# Minibinder variants against a Vibrio zinc ribbon protein

The target is a TFIIB-type zinc ribbon-containing protein from Vibrio.

Target sequence: MEIVTKECFICSLASSAFEIDHNNGFDVSCSSCGRYAMTHSVVDNLTNARRKEIKALLRKAKDKQGYYYISQNVKKELEPVWVDKT

Starting binder sequence: NFELRQEILAIANEAEDALVERGLEDLADKLFDTNMAVIAVISWEHPGTLAELKKDIKTLISGLETIRKLAKTDDDKAVVDEYIAKQEKAKNN

Folding the sequences together gives this model.
């Protein structure tokens, strides 16, 4: 596992990230947004509207044990899944 | 230039968080839209020139001034003024 400094996909602040799911996504720890995971397909299709939607989800996740794993379905709709206690 | 960009974005995110902590989530969402306009012009690996960053700071300040006008109490306006002052200081570095 190689942890790299990378811009947060949501707020662009420097964050810590590593690749997950056989290089299919990133696990990101951002000082402002918190921890989240995001697939490459979501990253490649981010828009300002999607960033706003994801930020609202991440605000709800603050102070909770866990994080959102954010992917998209075949219709390219965001599909957040809560990963608890791991 | 990378460090200045990180500073102005950190101030912008702190302002959003401060509004949320005061229960002003609608204003925080509006500020996020303005902050994203700055973020959307970004190549993180190729930060802009100092002149371009100063223009970006002016955009961030303009967004904060809009939020200030929408804030209903003097105390909420004072919180926004704190972040305007931080961005003005970063602009004049």
């Amino acid at each position: 596992m190689e942890i790299v400094t990378k811009e947060c996909f949501i707020c662009s602040l420097a964050s810590s990230a590593f690749e997950i799911d056989h290089n299919n996504g990133f696990d990101v720890s951002c000082s402002s947004c918190g921890r989240y995971a995001m697939t490459h397909s979501v990253v490649d299709n981010l828009t300002n509207a999607r960033r706003k939607e994801i930020k609202a989800l991440l605000r709800k996740a603050k102070d909770k044990q866990g994080y959102y794993y954010i992917s998209q379905n075949v219709k390219k709709e965001l599909e957040p899944v809560w990963v608890d206690k791991t | 230039n990378f460090e200045l960009r990180q500073e102005i974005l950190a101030i912008a995110n702190e302002a959003e968080d401060a509004l949320v902590e005061r229960g002003l989530e609608d204003l925080a969402d509006k500020l996020f839209d303005t902050n994203m306009a700055v973020i959307a012009v970004i190549s993180w690996e190729h930060p802009g020139t100092l002149a371009e960053l100063k223009k970006d700071i002016k955009t961030l300040i303009s967004g904060l001034e809009t939020i200030r006008k929408l804030a209903k109490t003097d105390d909420d306006k004072a919180v926004v003024d704190e972040y305007i002052a931080k961005q003005e200081k970063a602009k004049n570095n």

All structures and binding outcomes here are computed predictions, not measurements.

1. Is F32→Q + I39→A predicted to be deleterious to binding? No, it is advantageous, and this variant becomes the template for further mutations. On binder helix 2, F32 lies against target R51, K52 and K55, while Q32 keeps only K52. A39 gives up target C11. Elsewhere, binder R5 gains a hydrogen bond to the target S12 backbone, A10 meets target L13, and D29 pairs with target K52. Smaller side chains may let the helices settle differently, though neither mutation can be credited alone.

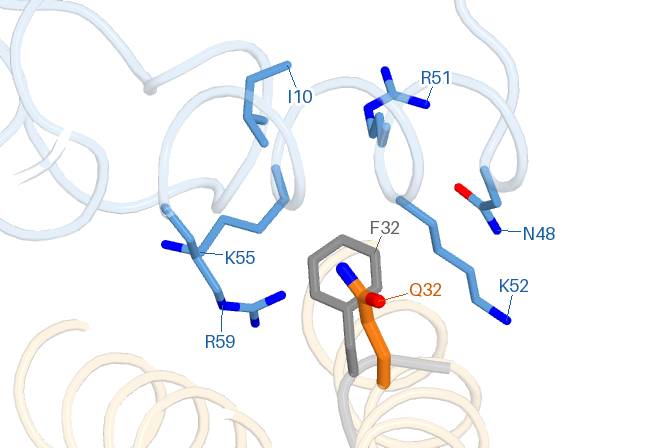
F32→Q beside target R51, K52 and K55, with the old side chain gray, the new one orange and target residues blue. Dashes in these pictures mark polar contacts in a single prediction; only those that persist from model to model count as bonds in the text.

2. Is R5→V + D33→Y predicted to bind better than the template, worse, or the same? Worse. On helix 1, valine loses R5's salt bridge to target E7 and its hydrogen bond to target S12. On helix 2, tyrosine loses D33's salt bridge to target K52. Either missing charge pair could account for the decline.

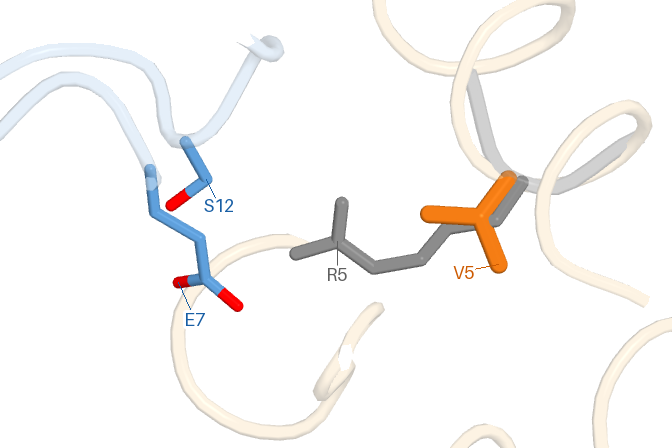
R5→V beside target E7 and S12.

3. Should E16→R + D29→G be considered a gain-of-binding variant? No, the predicted loss is large. In the template, E16 on helix 1 pairs with target R59, and D29 on helix 2 with target K52. The variant cannot be placed reliably, but removing two acids and adding an arginine probably suits this positive surface poorly.

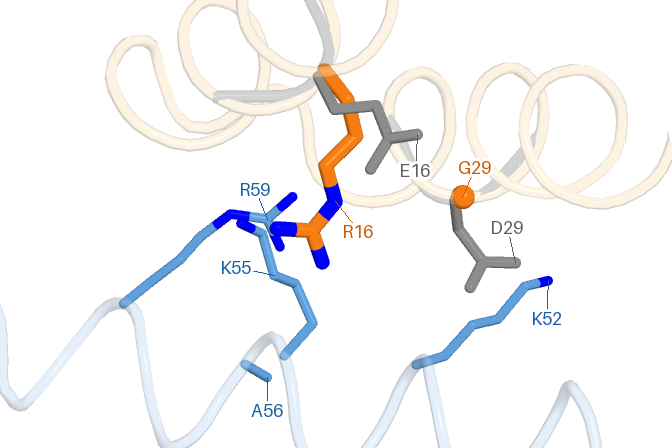
E16→R + D29→G laid onto the template's pose, near target K52, K55 and R59.

4. Where does Q6→G + Q32→M stand relative to the template in predicted binding? About level. Q6 on helix 1 only grazes target S12, L13 and A14, so glycine has little to lose. M32 keeps target K52 and reaches K55, and binder N13 and W44 gain hydrogen bonds, without a net benefit.

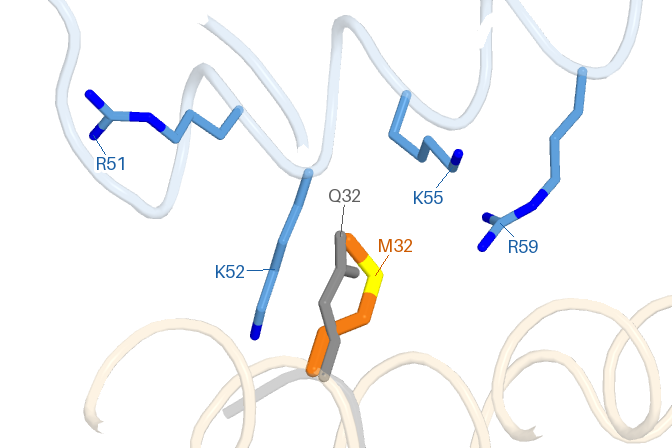
Q32→M beside target K52 and K55.

5. Which direction does predicted binding move with V20→W? It stays essentially flat. Both side chains rest against target R59 from helix 1, and the larger ring finds no additional partner.

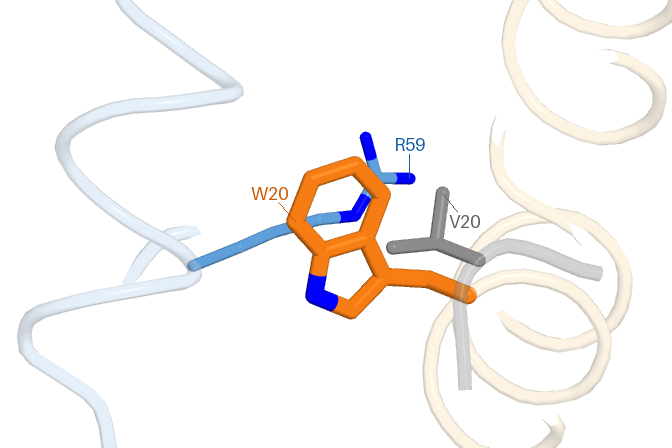
V20→W beside target R59.

6. Is Q6→R + L9→I expected to harm binding? Yes, severely. In the template, these helix 1 residues face target L13, with L9 pressed against it and Q6 at its edge. The variant has no dependable modelled position, so contacts cannot show whether the long, charged arginine or the differently branched isoleucine is responsible.

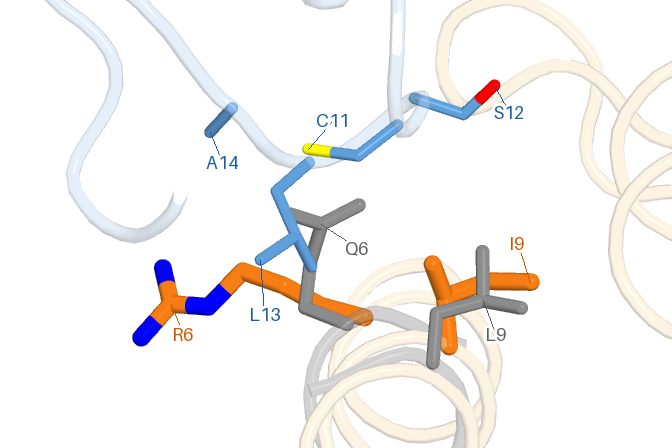
Q6→R + L9→I near target S12, L13 and A14.

7. Is A40→S better, worse or the same for predicted binding? About the same. Neither residue at this helix 2 position makes lasting contact with the target, which probably explains why the added hydroxyl matters little.

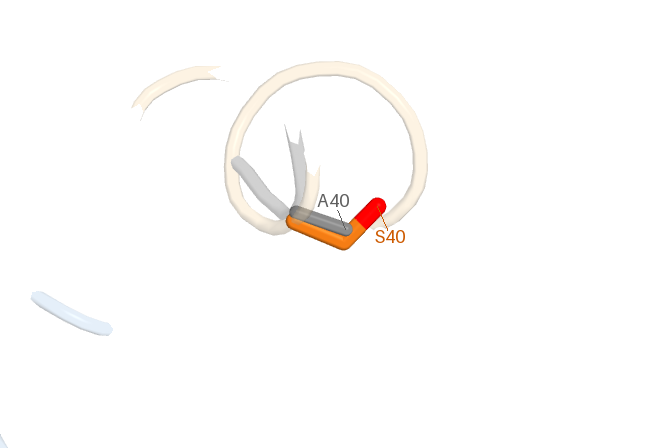
A40→S, with no target residue close enough to draw.

8. Where does L9→R + A39→Y stand in predicted binding? Behind the template. R9 keeps target L13, pairs with target E7 and bonds to the target S12 backbone, while binder R5 loses its own bond to that backbone. Y39 settles against target C11 and S12. New contacts need not help: the arginines may compete, or tyrosine may be too bulky here.

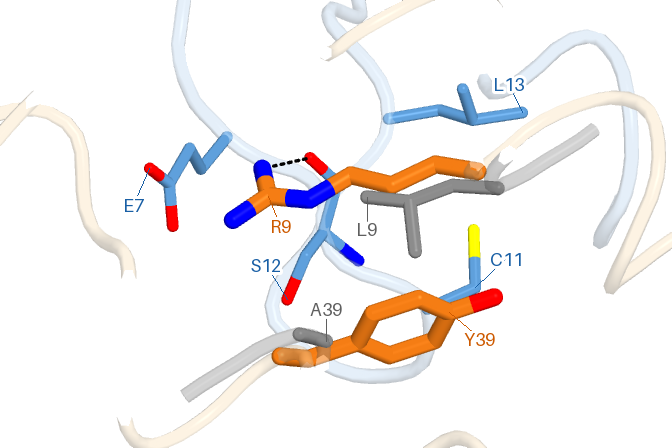
L9→R + A39→Y beside target E7, C11, S12 and L13.

9. Should Q6→R + A39→S count as a gain of binding? No, it is predicted to bind far worse. Q6 and A39 only brush the target around S12, and the variant's own contacts cannot be assigned reliably. Since variant 6 shares Q6→R, arginine is the likely problem, although it is not tested alone.

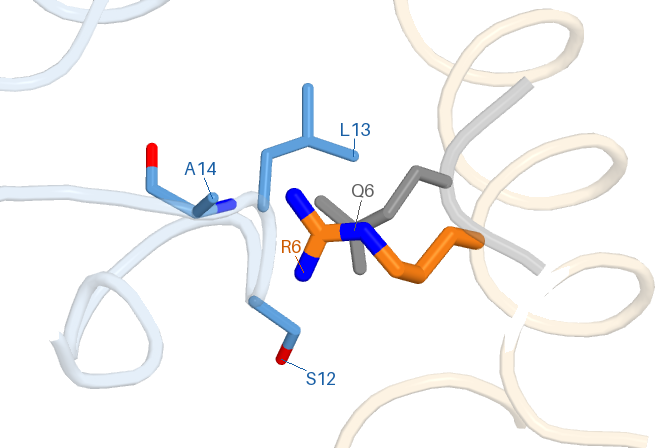
Q6→R near target S12, L13 and A14.

10. Which way does predicted binding move with N13→I + D33→Y? Sharply downward. In the template, N13 on helix 1 lightly touches target C11, L13 and S32, and D33 pairs with target K52. No trustworthy arrangement emerges for the variant. As in variant 2, tyrosine removes an acid facing a lysine, which may contribute.

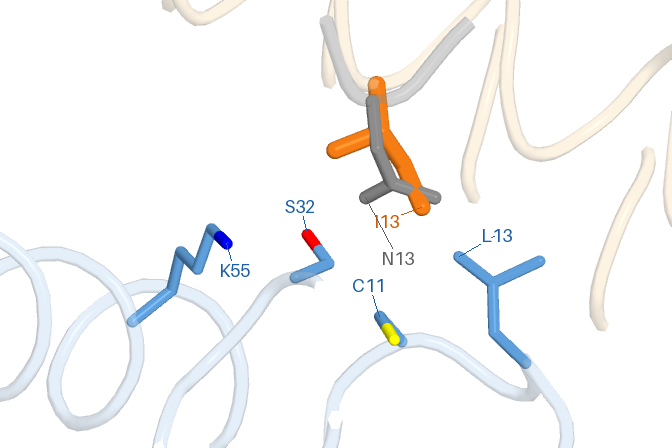
N13→I, from the double mutant, near target C11, L13, S32 and K55.

11. Is N13→I alone predicted to be deleterious? No, it is neutral. Isoleucine fits against target C11 and L13, both reasonable partners for a nonpolar side chain. This points to D33→Y, by itself or in combination, as the source of the loss in variant 10.

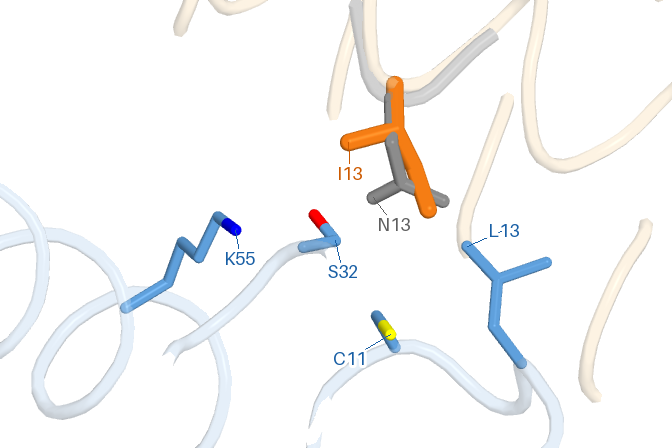
N13→I beside target C11, L13, S32 and K55.

12. Is A10→G expected to bind better than the template, worse, or the same? Much the same. Removing this helix 1 methyl group leaves only a glancing contact with target L13, so its packing appears dispensable.

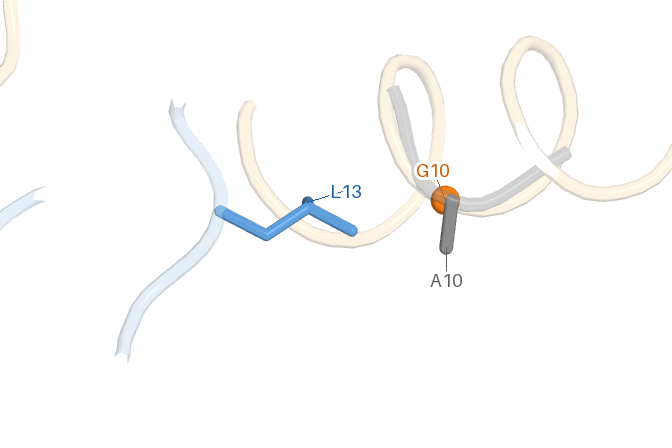
A10→G beside target L13.

13. Should L9→V be considered a gain-of-binding variant? No, the predicted effect is neutral. Valine retains target L13 and also meets S12, while binder N13 gains a hydrogen bond to the target C11 backbone. A smaller hydrophobic residue seems sufficient here.

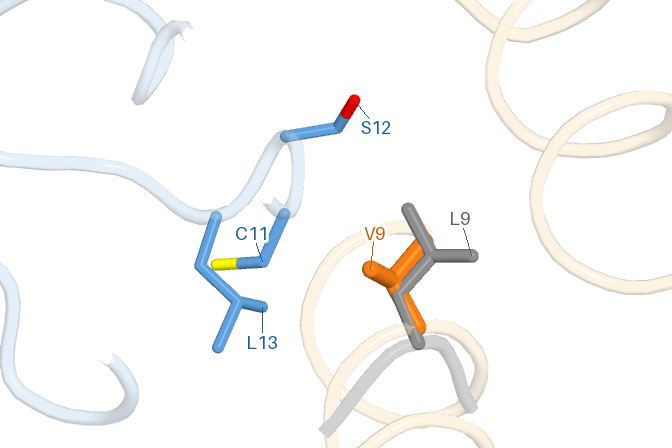
L9→V beside target C11, S12 and L13.

14. Where do the predictions place L9→F + Q32→E relative to the template? Level with it. F9 makes looser contact with target L13 than leucine does. E32 stays against target K52 and adds a salt bridge to target R59, while binder E16 gains one to target K55. Better charge pairing may offset poorer packing, or both may matter little.

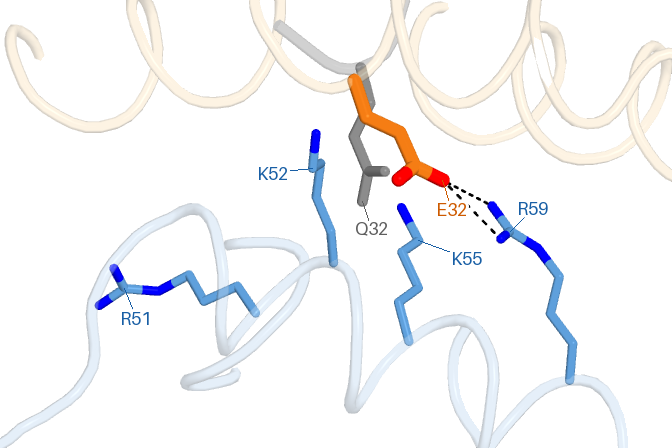
Q32→E beside target K52, K55 and R59.

15. Which direction does predicted binding move with W44→M? Strongly upward, and this variant becomes the template. From the binder's loop, methionine covers the same target strand residues as tryptophan, T5, K6, E7 and A14, and adds a backbone hydrogen bond to target E7. Binder F2 and Q6 now pack against target A14, and L9 against target S12. That hydrogen bond also appears in variants that do not improve, so the likelier explanation is that a slimmer, flexible side chain lets helix 1 sit more snugly.

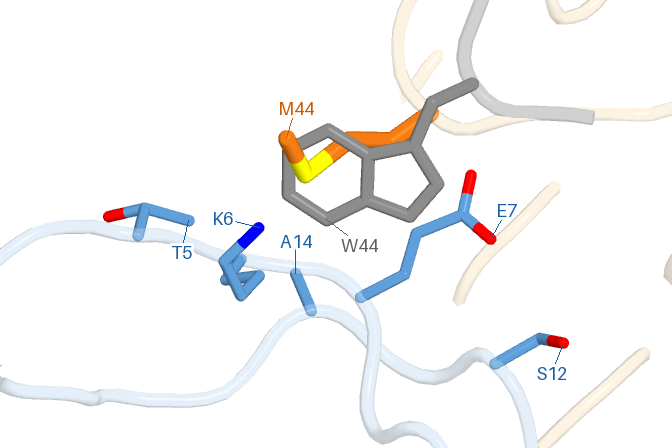
W44→M beside target T5, K6, E7 and A14.

16. Is Q6→D deleterious to predicted binding? No, it is neutral against the new template. Aspartate keeps target L13 and trades packing against target A14 for a hydrogen bond to its backbone. Binder L9 loses target L13, and N13 loses its hydrogen bond to target S32, so gains and losses may balance.

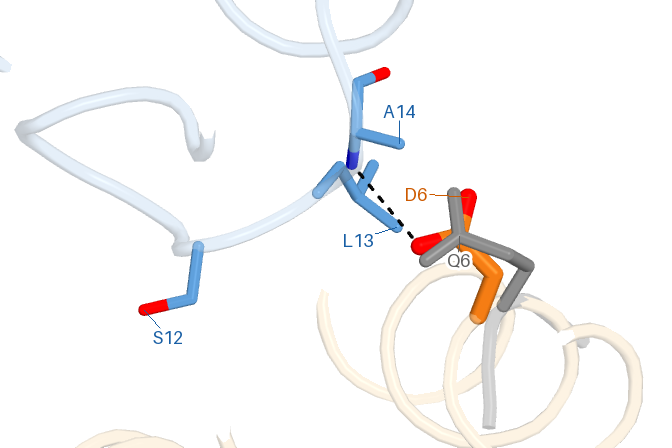
Q6→D beside target S12, L13 and A14.

17. Is R5→E + M36→S predicted to bind better, worse or the same? Far worse. E5 loses arginine's links to target E7 and S12, and its charge may repel that glutamate. On helix 2, M36 lies across target N48, R51 and K52, whereas the short serine scarcely reaches N48. Both patches lose contacts, so the blame cannot be divided.

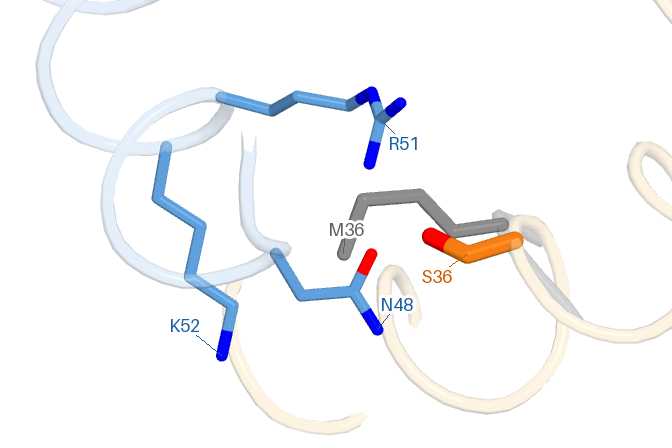
M36→S beside target N48, R51 and K52.

18. Should L9→D count as a gain of binding? No, it brings a large predicted loss. Aspartate only skims target S12 and L13, where leucine sits closely. Binder R5 also loses target E7 and S12, and F2 loses target A14. An acid is probably costly to bury beside a leucine, and the tolerance of valine and phenylalanine here supports a preference for nonpolar residues.

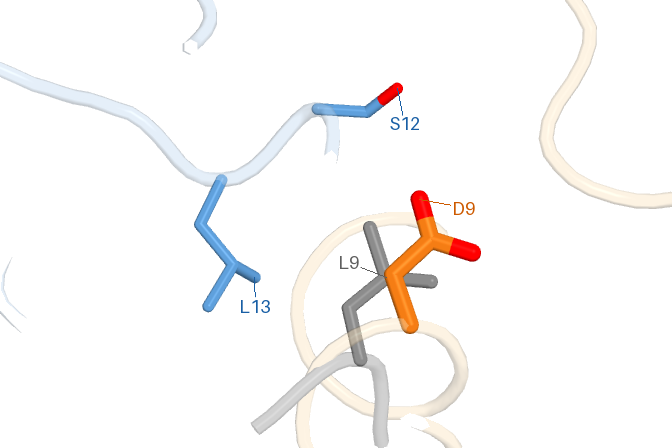
L9→D beside target S12 and L13.

19. Where does Q32→M stand in predicted binding? Level with the template. Methionine keeps target K52 and adds K55, but as in variant 4, the extra contact brings no clear advantage.

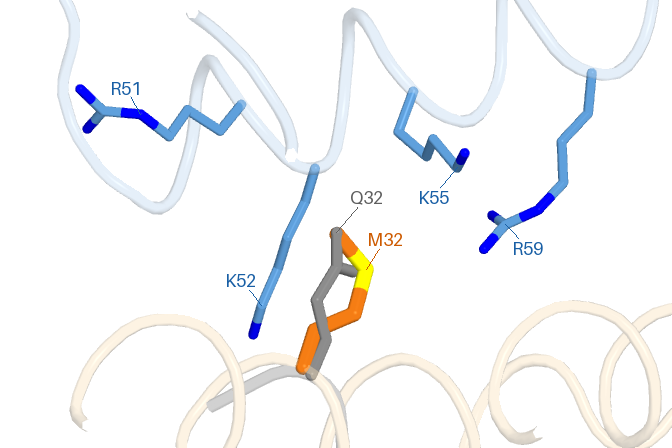
Q32→M beside target R51, K52, K55 and R59.

The best design overall is variant 15, carrying F32→Q + I39→A + W44→M. It is predicted to bind far better than the start, and its interface is modelled with confidence.

Final binder sequence: NFELRQEILAIANEAEDALVERGLEDLADKLQDTNMAVAAVISMEHPGTLAELKKDIKTLISGLETIRKLAKTDDDKAVVDEYIAKQEKAKNN

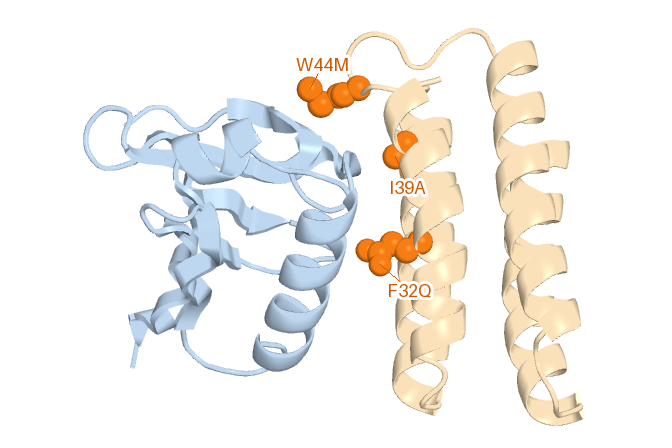
The final complex, with the target pale blue, the binder pale orange and side chains that differ from the start as orange spheres.

Along the target's strands, the predictions favor methionine over tryptophan at binder position 44, a nonpolar residue such as leucine or valine at 9 against target L13, and arginine at 5 to reach target E7 and the S12 backbone. Against the target's positively charged helix, they favor acids at binder positions 16, 29 and 33 and the long side chain of M36. Q32 with A39 is preferred to the bulkier starting pair. Apart from positions 9 and 44, these preferences rest on paired mutations.

Binder positions 10, 13, 20 and 40 tolerate the single substitutions tried, and 32 also accepts methionine or glutamate. The predictions argue against a charge at 9, probably against arginine at 6, and against stripping away the acids that face target K52 and R59.